Side-chain substitutions in a nanobody against a putative pterin-4-alpha-carbinolamine dehydratase

The starting design is a 121-residue nanobody (VHH), modelled against the helices and C-terminal tail of a putative pterin-4-alpha-carbinolamine dehydratase from Paracidovorax citrulli. All structures and binding outcomes here come from predictions of the interface, with no experiment behind them.

Target sequence: MTSSSMLTKKDWSAHARRALSPTEIVTRLADLQGWALSGDGAAVAIEKTYRFANYYETISFVNAVAFIANAQDHHPDLSVHYDRCVVRLNTHDVKGISTTDLECAARFDALLAASE

Starting design: DVQLVESGGGLVQAGGSLRLSCAASGFTFSDNTMYWGRQAPGKGREWVSDIDPSGGTTYYASSVKGRFTISRDNAKNTLYLQMNNLKPEDTALYYCVKLVRGSSGLISFVWGQGTQVTVSS

Predicted starting complex, target first:
């Protein structure tokens, strides 16, 4: 049994989810424009504010987020305003940020990449 | 008009496999993220999987990860879903889905007519 194979396999099972280190988080956030760390300790999260022209657009985004979150069985905290939605993600059972949070963040961003 | 036409559904025993196809027209397929969704009896519509325009990045619902594989052929304007190790709970109407942002900025989804997958125990 080698240490490298143990490290590469353990992090991604449904039963082996873990809090990422600060270095891992910063590295992965480099690919997620507009997402940043928010809070501290057990309340730490990644957060992004999505902005829109009006409440109709804002709510349409919120509805799309809800469908993705239900599919992923991983749900953000949402603060919904007239022209913006603040999305916060963390993984409560690890008291931090997991790869699941980063995966959800990328999927929410992809909702806005739709073409005309 | 956007048109999404699914095919490849059918009746299969648990543990079996099916491959779904979606023929897409009315938009530039290679510029668009594409999705598979499904609706099981007595349940709402749910996302199953999605794939970016290049085919390089894929995502899966936890219930299907490791068993289903999404792919695309941009030359044929066709989206695929390979379903392996099928379970009775995979029984559903399966839809090809495209995200649309209207001129007003509204986000919505266009769903095809669907193809029925029935998995017997």
């Amino acid at each position: 049994m080698t240490s490298s194979s143990m490290l590469t396999k353990k992090d991604w099972s449904a039963h082996a989810r873990r809090a990422l280190s600060p270095t891992e988080i910063v590295t992965r956030l480099a690919d997620l424009q507009g997402w940043a760390l928010s809070g501290d300790g057990a309340a730490v999260a990644i957060e992004k504010t999505y902005r829109f022209a009006n409440y109709y657009e804002t709510i349409s985004f919120v509805n799309a987020v809800a469908f993705i979150a239900n599919a992923q069985d991983h749900h953000p905290d949402l603060s919904v305003h007239y022209d913006r939605c603040v999305v916060r993600l963390n993984t409560h059972d690890v008291k931090g940020i997991s790869t699941t949070d980063l995966e959800c963040a990328a999927r929410f961003d992809a909702l806005l990449a739709a073409s005309e | 008009d956007v048109q999404l036409v699914e095919s490849g559904g059918g009746l299969v025993q648990a543990g079996g496999s099916l491959r779904l196809s979606c023929a897409a027209s009315g938009f530039t397929f290679s510029d668009n993220t594409m999705y598979w969704g499904r609706q099981a009896p007595g349940k709402g519509r749910e996302w199953v999987s999605d794939i970016d325009p290049s085919g390089g990045t894929t995502y899966y619902a936890s219930s299907v990860k490791g068993r289903f594989t999404i792919s695309r052929d941009n030359a044929k304007n066709t989206l695929y879903l390979q379903m392996n190790n099928l379970k009775p709970e995979d029984t559903a109407l399966y839809y090809c889905v495209k995200l649309v942002r209207g001129s007003s900025g509204l986000i919505s989804f266009v769903w095809g007519q669907g193809t029925q997958v029935t998995v017997s125990s």

Numbering runs sequentially along each chain, without an antibody scheme. In the binder's CDR3 loop, Leu99 rests on target Leu111 and Ala114, Arg101 on Ala114, Leu106 on Tyr56, and Phe109 on Ala64. Binder Ile107 lies against target Ser60 and Phe61, with a backbone hydrogen bond to Ser60. In CDR2, Asp50 forms a salt bridge with target Arg107, and Tyr59 covers target Glu103 and Arg107. Asn32 of CDR1 hydrogen-bonds to target Ser115, while framework Trp47 meets target Phe67 and Ala71.

Each candidate is compared with the baseline, the best design so far.

1. What does Leu99→Glu in CDR3 do? Result: predicted affinity decreases sharply, and the baseline stays. Leucine sits against target Leu111 and Ala114, whereas the glutamate candidate cannot be placed reliably. Burying a charge against these nonpolar side chains is probably costly.

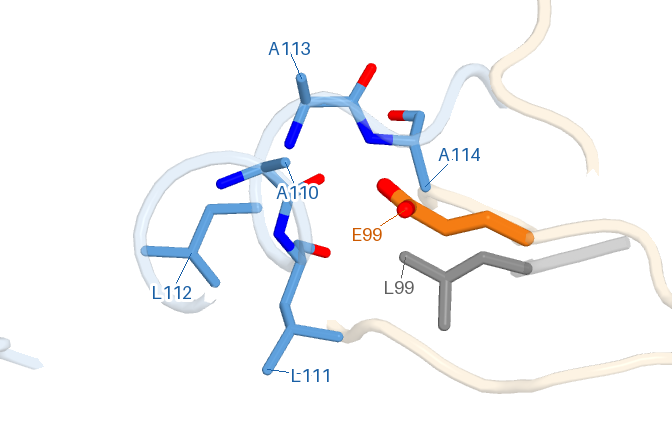
Leu99→Glu laid onto the earlier design's pose, with the old side chain gray, the new one orange, and target Ala110 through Ala114 blue. These views use one predicted model apiece and draw its polar contacts as dashes; some don't hold up in repeat predictions, and the text doesn't count them.

2. How do Ser104→Gly and Ser108→Pro in CDR3 fare together? Result: the candidate is predicted to bind much more weakly and is dropped. Ser104 only grazes target Glu57 and Ser108 has no lasting contact, yet the pose becomes uncertain without them. Glycine loosens a backbone and proline restricts it, so either might disturb the loop's shape.

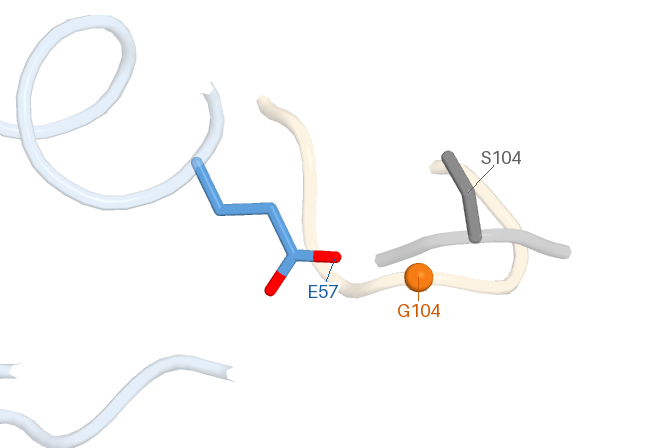
Ser104→Gly beside target Glu57.

3. What follows from Tyr59→Ile in CDR2? Result: it is predicted to diminish binding, so tyrosine remains. The ring lies across target Glu103 and Arg107, and no dependable pose emerges with isoleucine. A short, branched side chain may cover these long residues less well than a flat ring.

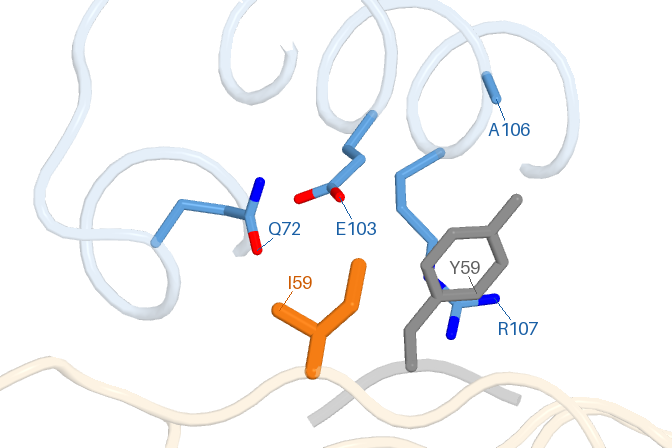
Tyr59→Ile with target Gln72, Glu103, Ala106 and Arg107.

4. What happens with Leu99→Phe and Leu106→Ile in CDR3? Result: predicted affinity increases, and this becomes the baseline. Phe99 keeps target Leu111 and trades Ala114 for Ala64 and Phe67, while Ile106 keeps target Tyr56 and adds Glu57. The pose shifts, and binder Arg101 loses its packing against Ala114. Wider contact with the helix may help, but neither substitution can be credited alone.

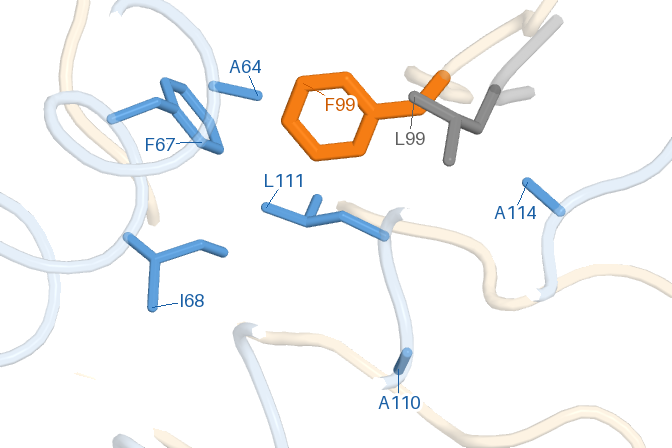
Leu99→Phe among target Ala64, Phe67, Ile68, Leu111 and Ala114.

5. How does Phe99→Ile compare? Result: the candidate is predicted to bind more tightly and replaces the baseline. Isoleucine gives up target Ala64 and Phe67, retains Leu111 and recovers Ala114. A compact hydrophobic side chain seems to fit here better than the ring, despite its shorter reach.

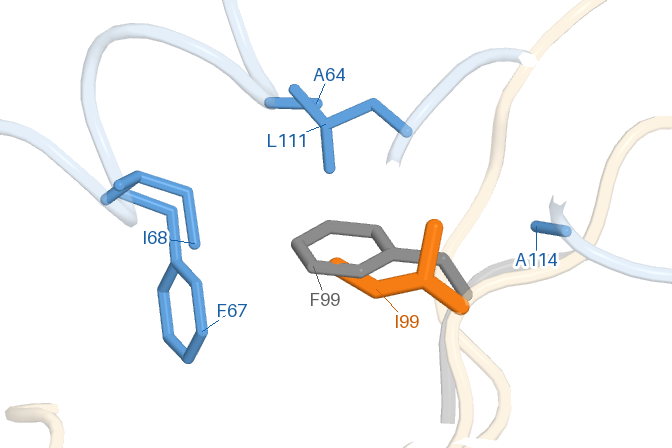
Phe99→Ile with target Ala64, Phe67, Ile68, Leu111 and Ala114.

6. What is the effect of Arg101→Gly in CDR3? Result: predicted affinity decreases, and arginine is kept. It brushes target Phe52, Glu57, Leu112 and the tail from Ala114 to Glu116, while glycine retains only a faint touch on Glu116. Those light contacts may add up, or glycine may leave the loop too flexible.

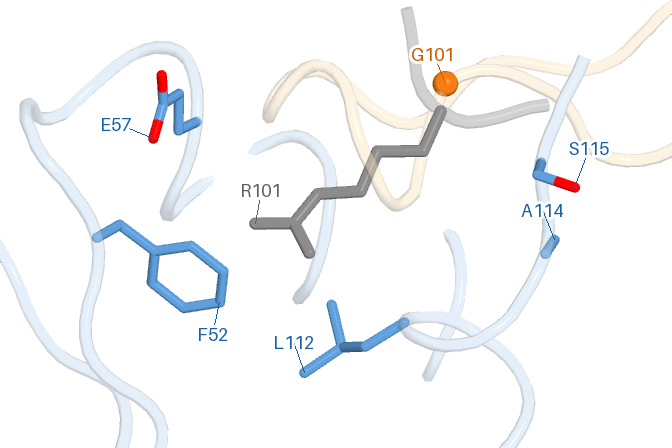
Arg101→Gly near target Phe52, Glu57, Leu112, Ala114 and Ser115.

7. What comes of Tyr35→Ile in CDR1 with Gly102→Asn in CDR3? Result: predicted affinity is about the same, and neither is adopted. Position 35 lacks a stable contact before and after, and position 102 still only skims target Glu116. Hydrogen bonds appear from binder Lys98 and Ser103 to target Glu116, and from binder Arg101 to target Leu112. The contacts do not explain why these bring no net gain.

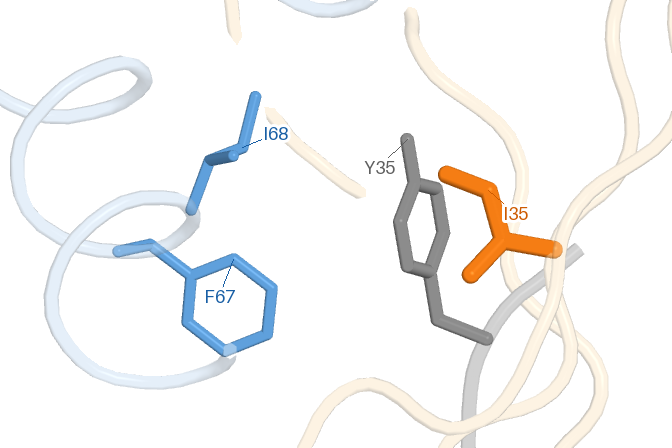
Tyr35→Ile near target Phe67 and Ile68.

8. What does Tyr59→Phe do in CDR2? Result: predicted binding is essentially unchanged, so the baseline keeps tyrosine. Tyr59 rests on target Arg107 in this baseline; phenylalanine meets both Arg107 and Glu103, and binder Tyr35 gains target Ile68. Set beside the isoleucine candidate, this suggests that the ring matters more than its hydroxyl.

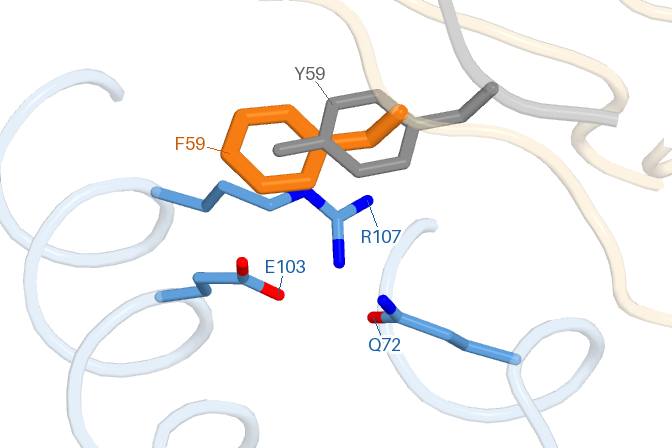
Tyr59→Phe with target Gln72, Glu103 and Arg107.

9. How does Ser104→Asn in CDR3 fare? Result: predicted affinity holds roughly level, and serine stays. Both residues make only glancing contact with target Glu57, consistent with an edge position that accepts either small polar side chain.

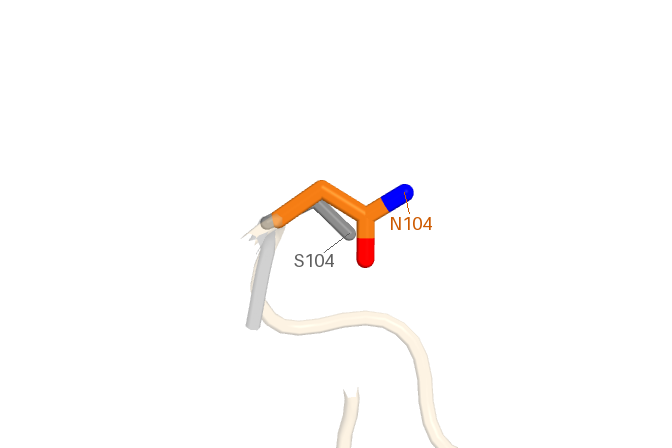
Ser104→Asn, with no target residue close enough to be drawn.

10. What happens with Ile106→Lys in CDR3? Result: it is predicted to diminish binding greatly and is not kept. Isoleucine sits against target Tyr56, whereas lysine loses that contact and merely brushes Glu57 and Ser60. No salt bridge with the glutamate appears, and the position seems to need nonpolar packing against the aromatic ring.

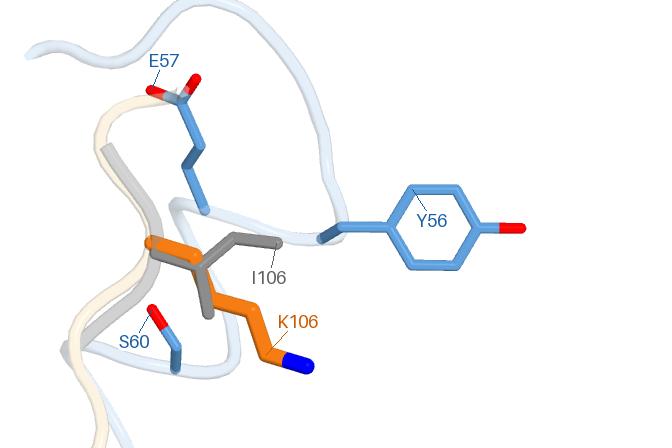
Ile106→Lys beside target Tyr56, Glu57 and Ser60.

11. What follows from Asn32→Gln in CDR1 with Ile107→Leu in CDR3? Result: the pair is predicted to boost binding and enters the baseline. Gln32 keeps the hydrogen bond to target Ser115, adds one to its backbone, and lies against Ala114 and Ser115. Leu107 preserves the contacts with target Ser60 and Phe61. Elsewhere, binder Tyr35 gains target Ile68, Val100 gains Glu116, and Arg101 bonds to the Leu112 backbone. Glutamine's extra reach may help secure the tail, though the two substitutions are not separated here.

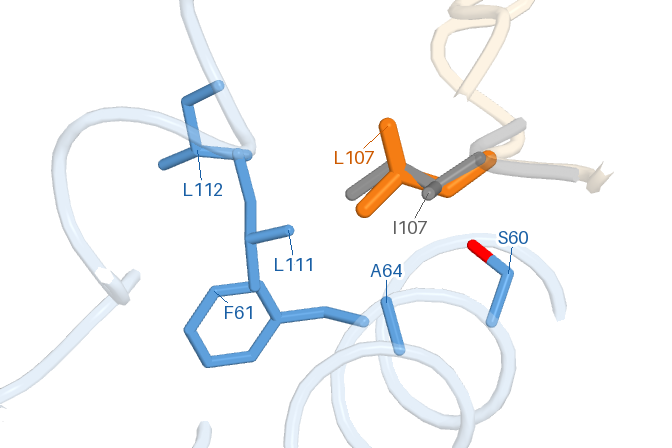
Ile107→Leu among target Ser60, Phe61, Ala64, Leu111 and Leu112.

12. How do Tyr35→Leu in CDR1 and Lys98→Leu in CDR3 compare with the baseline? Result: predicted affinity decreases steeply, and both are discarded. Tyr35's packing against target Ile68 gives way to a slight touch on Phe67, and Leu98 cannot make lysine's hydrogen bonds to target Ser115. Binder Gln32 also loses packing and a hydrogen bond at Ser115, and Trp47 loses target Ile68. Either substitution could be responsible.

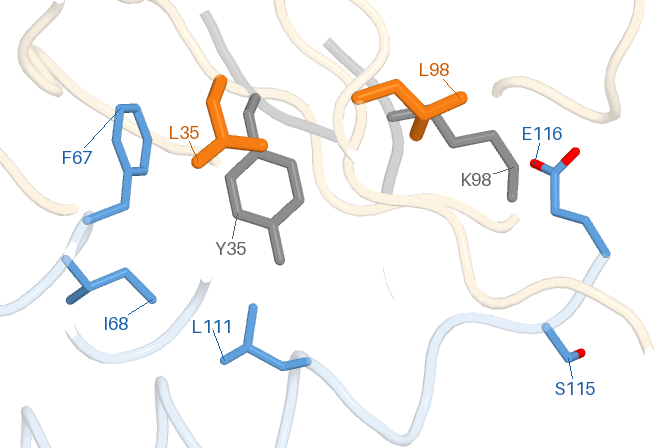
Tyr35→Leu and Lys98→Leu with target Phe67, Ile68, Leu111, Ser115 and Glu116.

13. What does Ser108→Pro do alone? Result: the candidate is predicted to bind far more weakly, so serine remains. Serine has no persistent target contact, but proline leaves the complex without a reliable pose. It probably distorts CDR3 between binder Leu107 and Phe109, which both meet the target. This substitution could also account for the outcome of candidate 2.

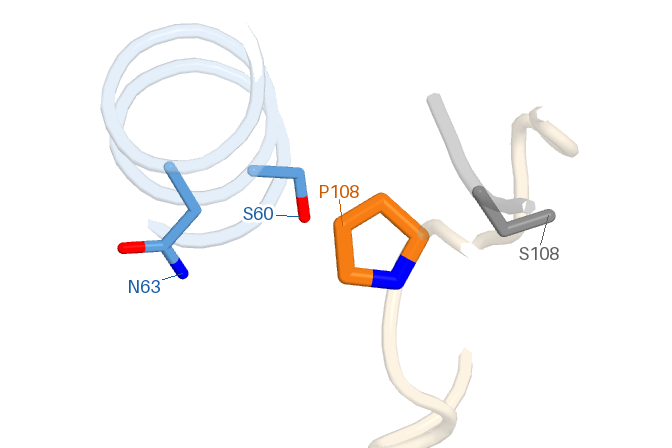
Ser108→Pro near target Ser60 and Asn63.

14. What is the effect of Thr33→Ser in CDR1 with Leu107→Ile in CDR3? Result: predicted affinity decreases, and the baseline stands. Position 33 loses a faint contact with target Ala110. Ile107 keeps target Ser60 and Phe61 and, like binder Ile99, gains Leu111. However, target Ser115 loses packing from binder Gln32 and a hydrogen bond from Lys98. A looser hold on the tail may outweigh the gains, with neither substitution singled out.

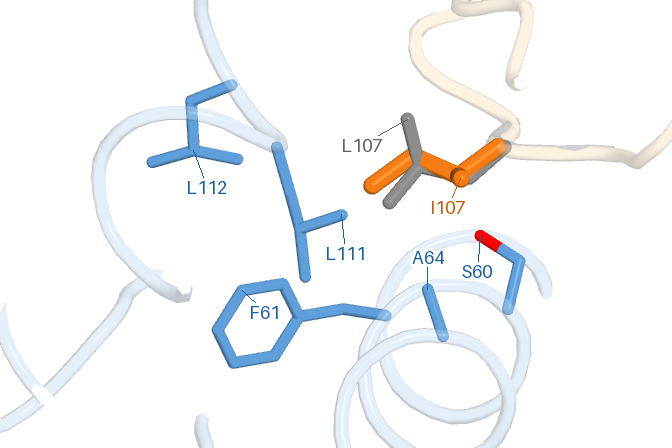
Leu107→Ile among target Ser60, Phe61, Ala64, Leu111 and Leu112.

15. What comes of Tyr35→Met in CDR1 with Ser103→Lys in CDR3? Result: the pair is predicted to diminish binding markedly and is left out. Met35 only grazes target Phe67, where tyrosine rests on Ile68. Position 103 loses its backbone hydrogen bond to target Glu116, and binder Arg101 loses its bond to Leu112. Contacts suffer at both helix and tail, so the cause may lie with either substitution.

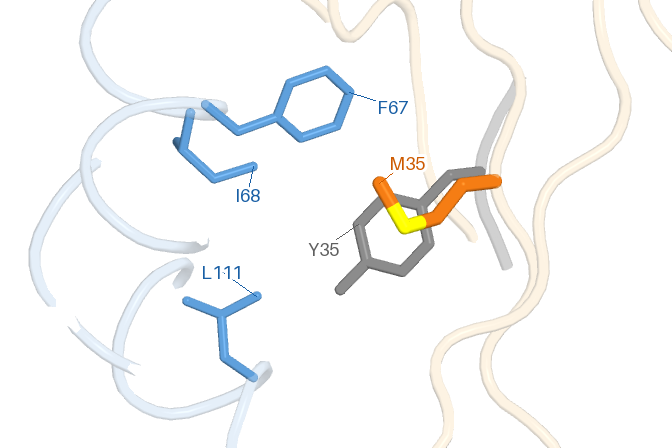
Tyr35→Met near target Phe67, Ile68 and Leu111.

16. How does Arg101→Val in CDR3 fare? Result: the candidate is predicted to bind much more weakly, and arginine stays. Valine retains contact with target Ala114 and the backbone pairing with Ser115. It loses arginine's packing and hydrogen bond at Leu112, along with the backbone pairing with Glu116. Together with the glycine candidate, this points to a need for length and a side-chain hydrogen-bond donor.

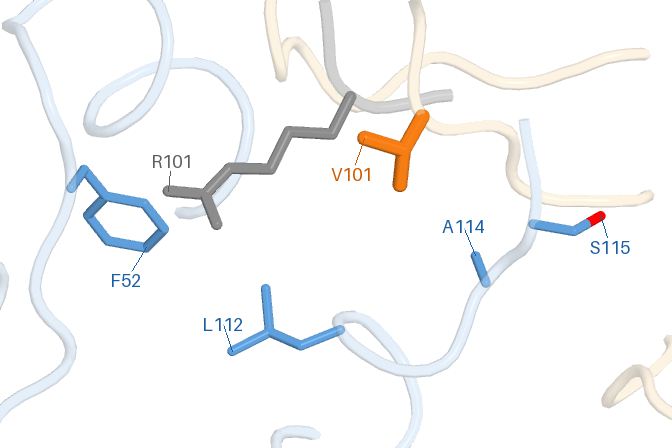
Arg101→Val with target Phe52, Leu112, Ala114 and Ser115.

The best design overall is candidate 11, which is predicted to bind far more tightly than the start and has a confidently modelled interface. It carries Asn32→Gln, Leu99→Ile, Leu106→Ile and Ile107→Leu.

Final design: DVQLVESGGGLVQAGGSLRLSCAASGFTFSDQTMYWGRQAPGKGREWVSDIDPSGGTTYYASSVKGRFTISRDNAKNTLYLQMNNLKPEDTALYYCVKIVRGSSGILSFVWGQGTQVTVSS

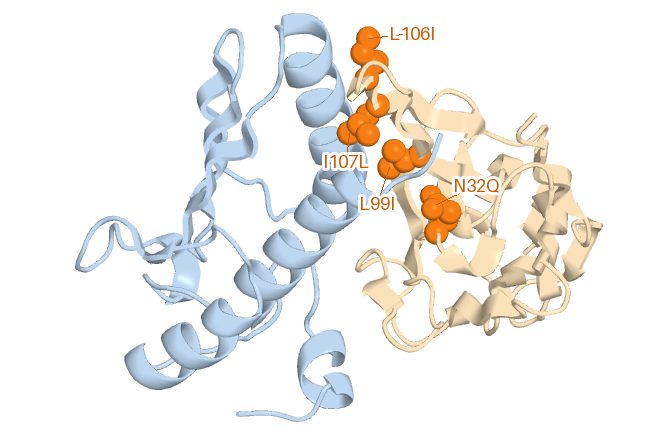
The whole final complex, with the target pale blue, the binder pale orange, and side chains that differ from the start as orange spheres.

Against this target's helices, the predictions favor hydrophobic and aromatic side chains on the binder: Ile106 on target Tyr56, Leu107 on Ser60 and Phe61, and tyrosine or phenylalanine at 59 over Arg107. Binder Tyr35 on target Ile68 also looks worth keeping, although it is only replaced alongside other substitutions, once without cost. Binder Trp47, Phe109 and Trp111 gather around target Phe67, and Asp50 pairs with target Arg107, but no candidate tests these positions.

Near the target's tail, from Leu112 to Glu116, the predictions favor a compact nonpolar residue at binder position 99 and hydrogen bonds from binder Gln32, Lys98, Arg101 and the Ser103 backbone. Among these hydrogen-bonding residues, the evidence is most direct for Arg101. The predictions disfavor glutamate at 99, lysine at 106, isoleucine at 59, short side chains at 101, and proline at 108, even though that last position has no steady contact with the target.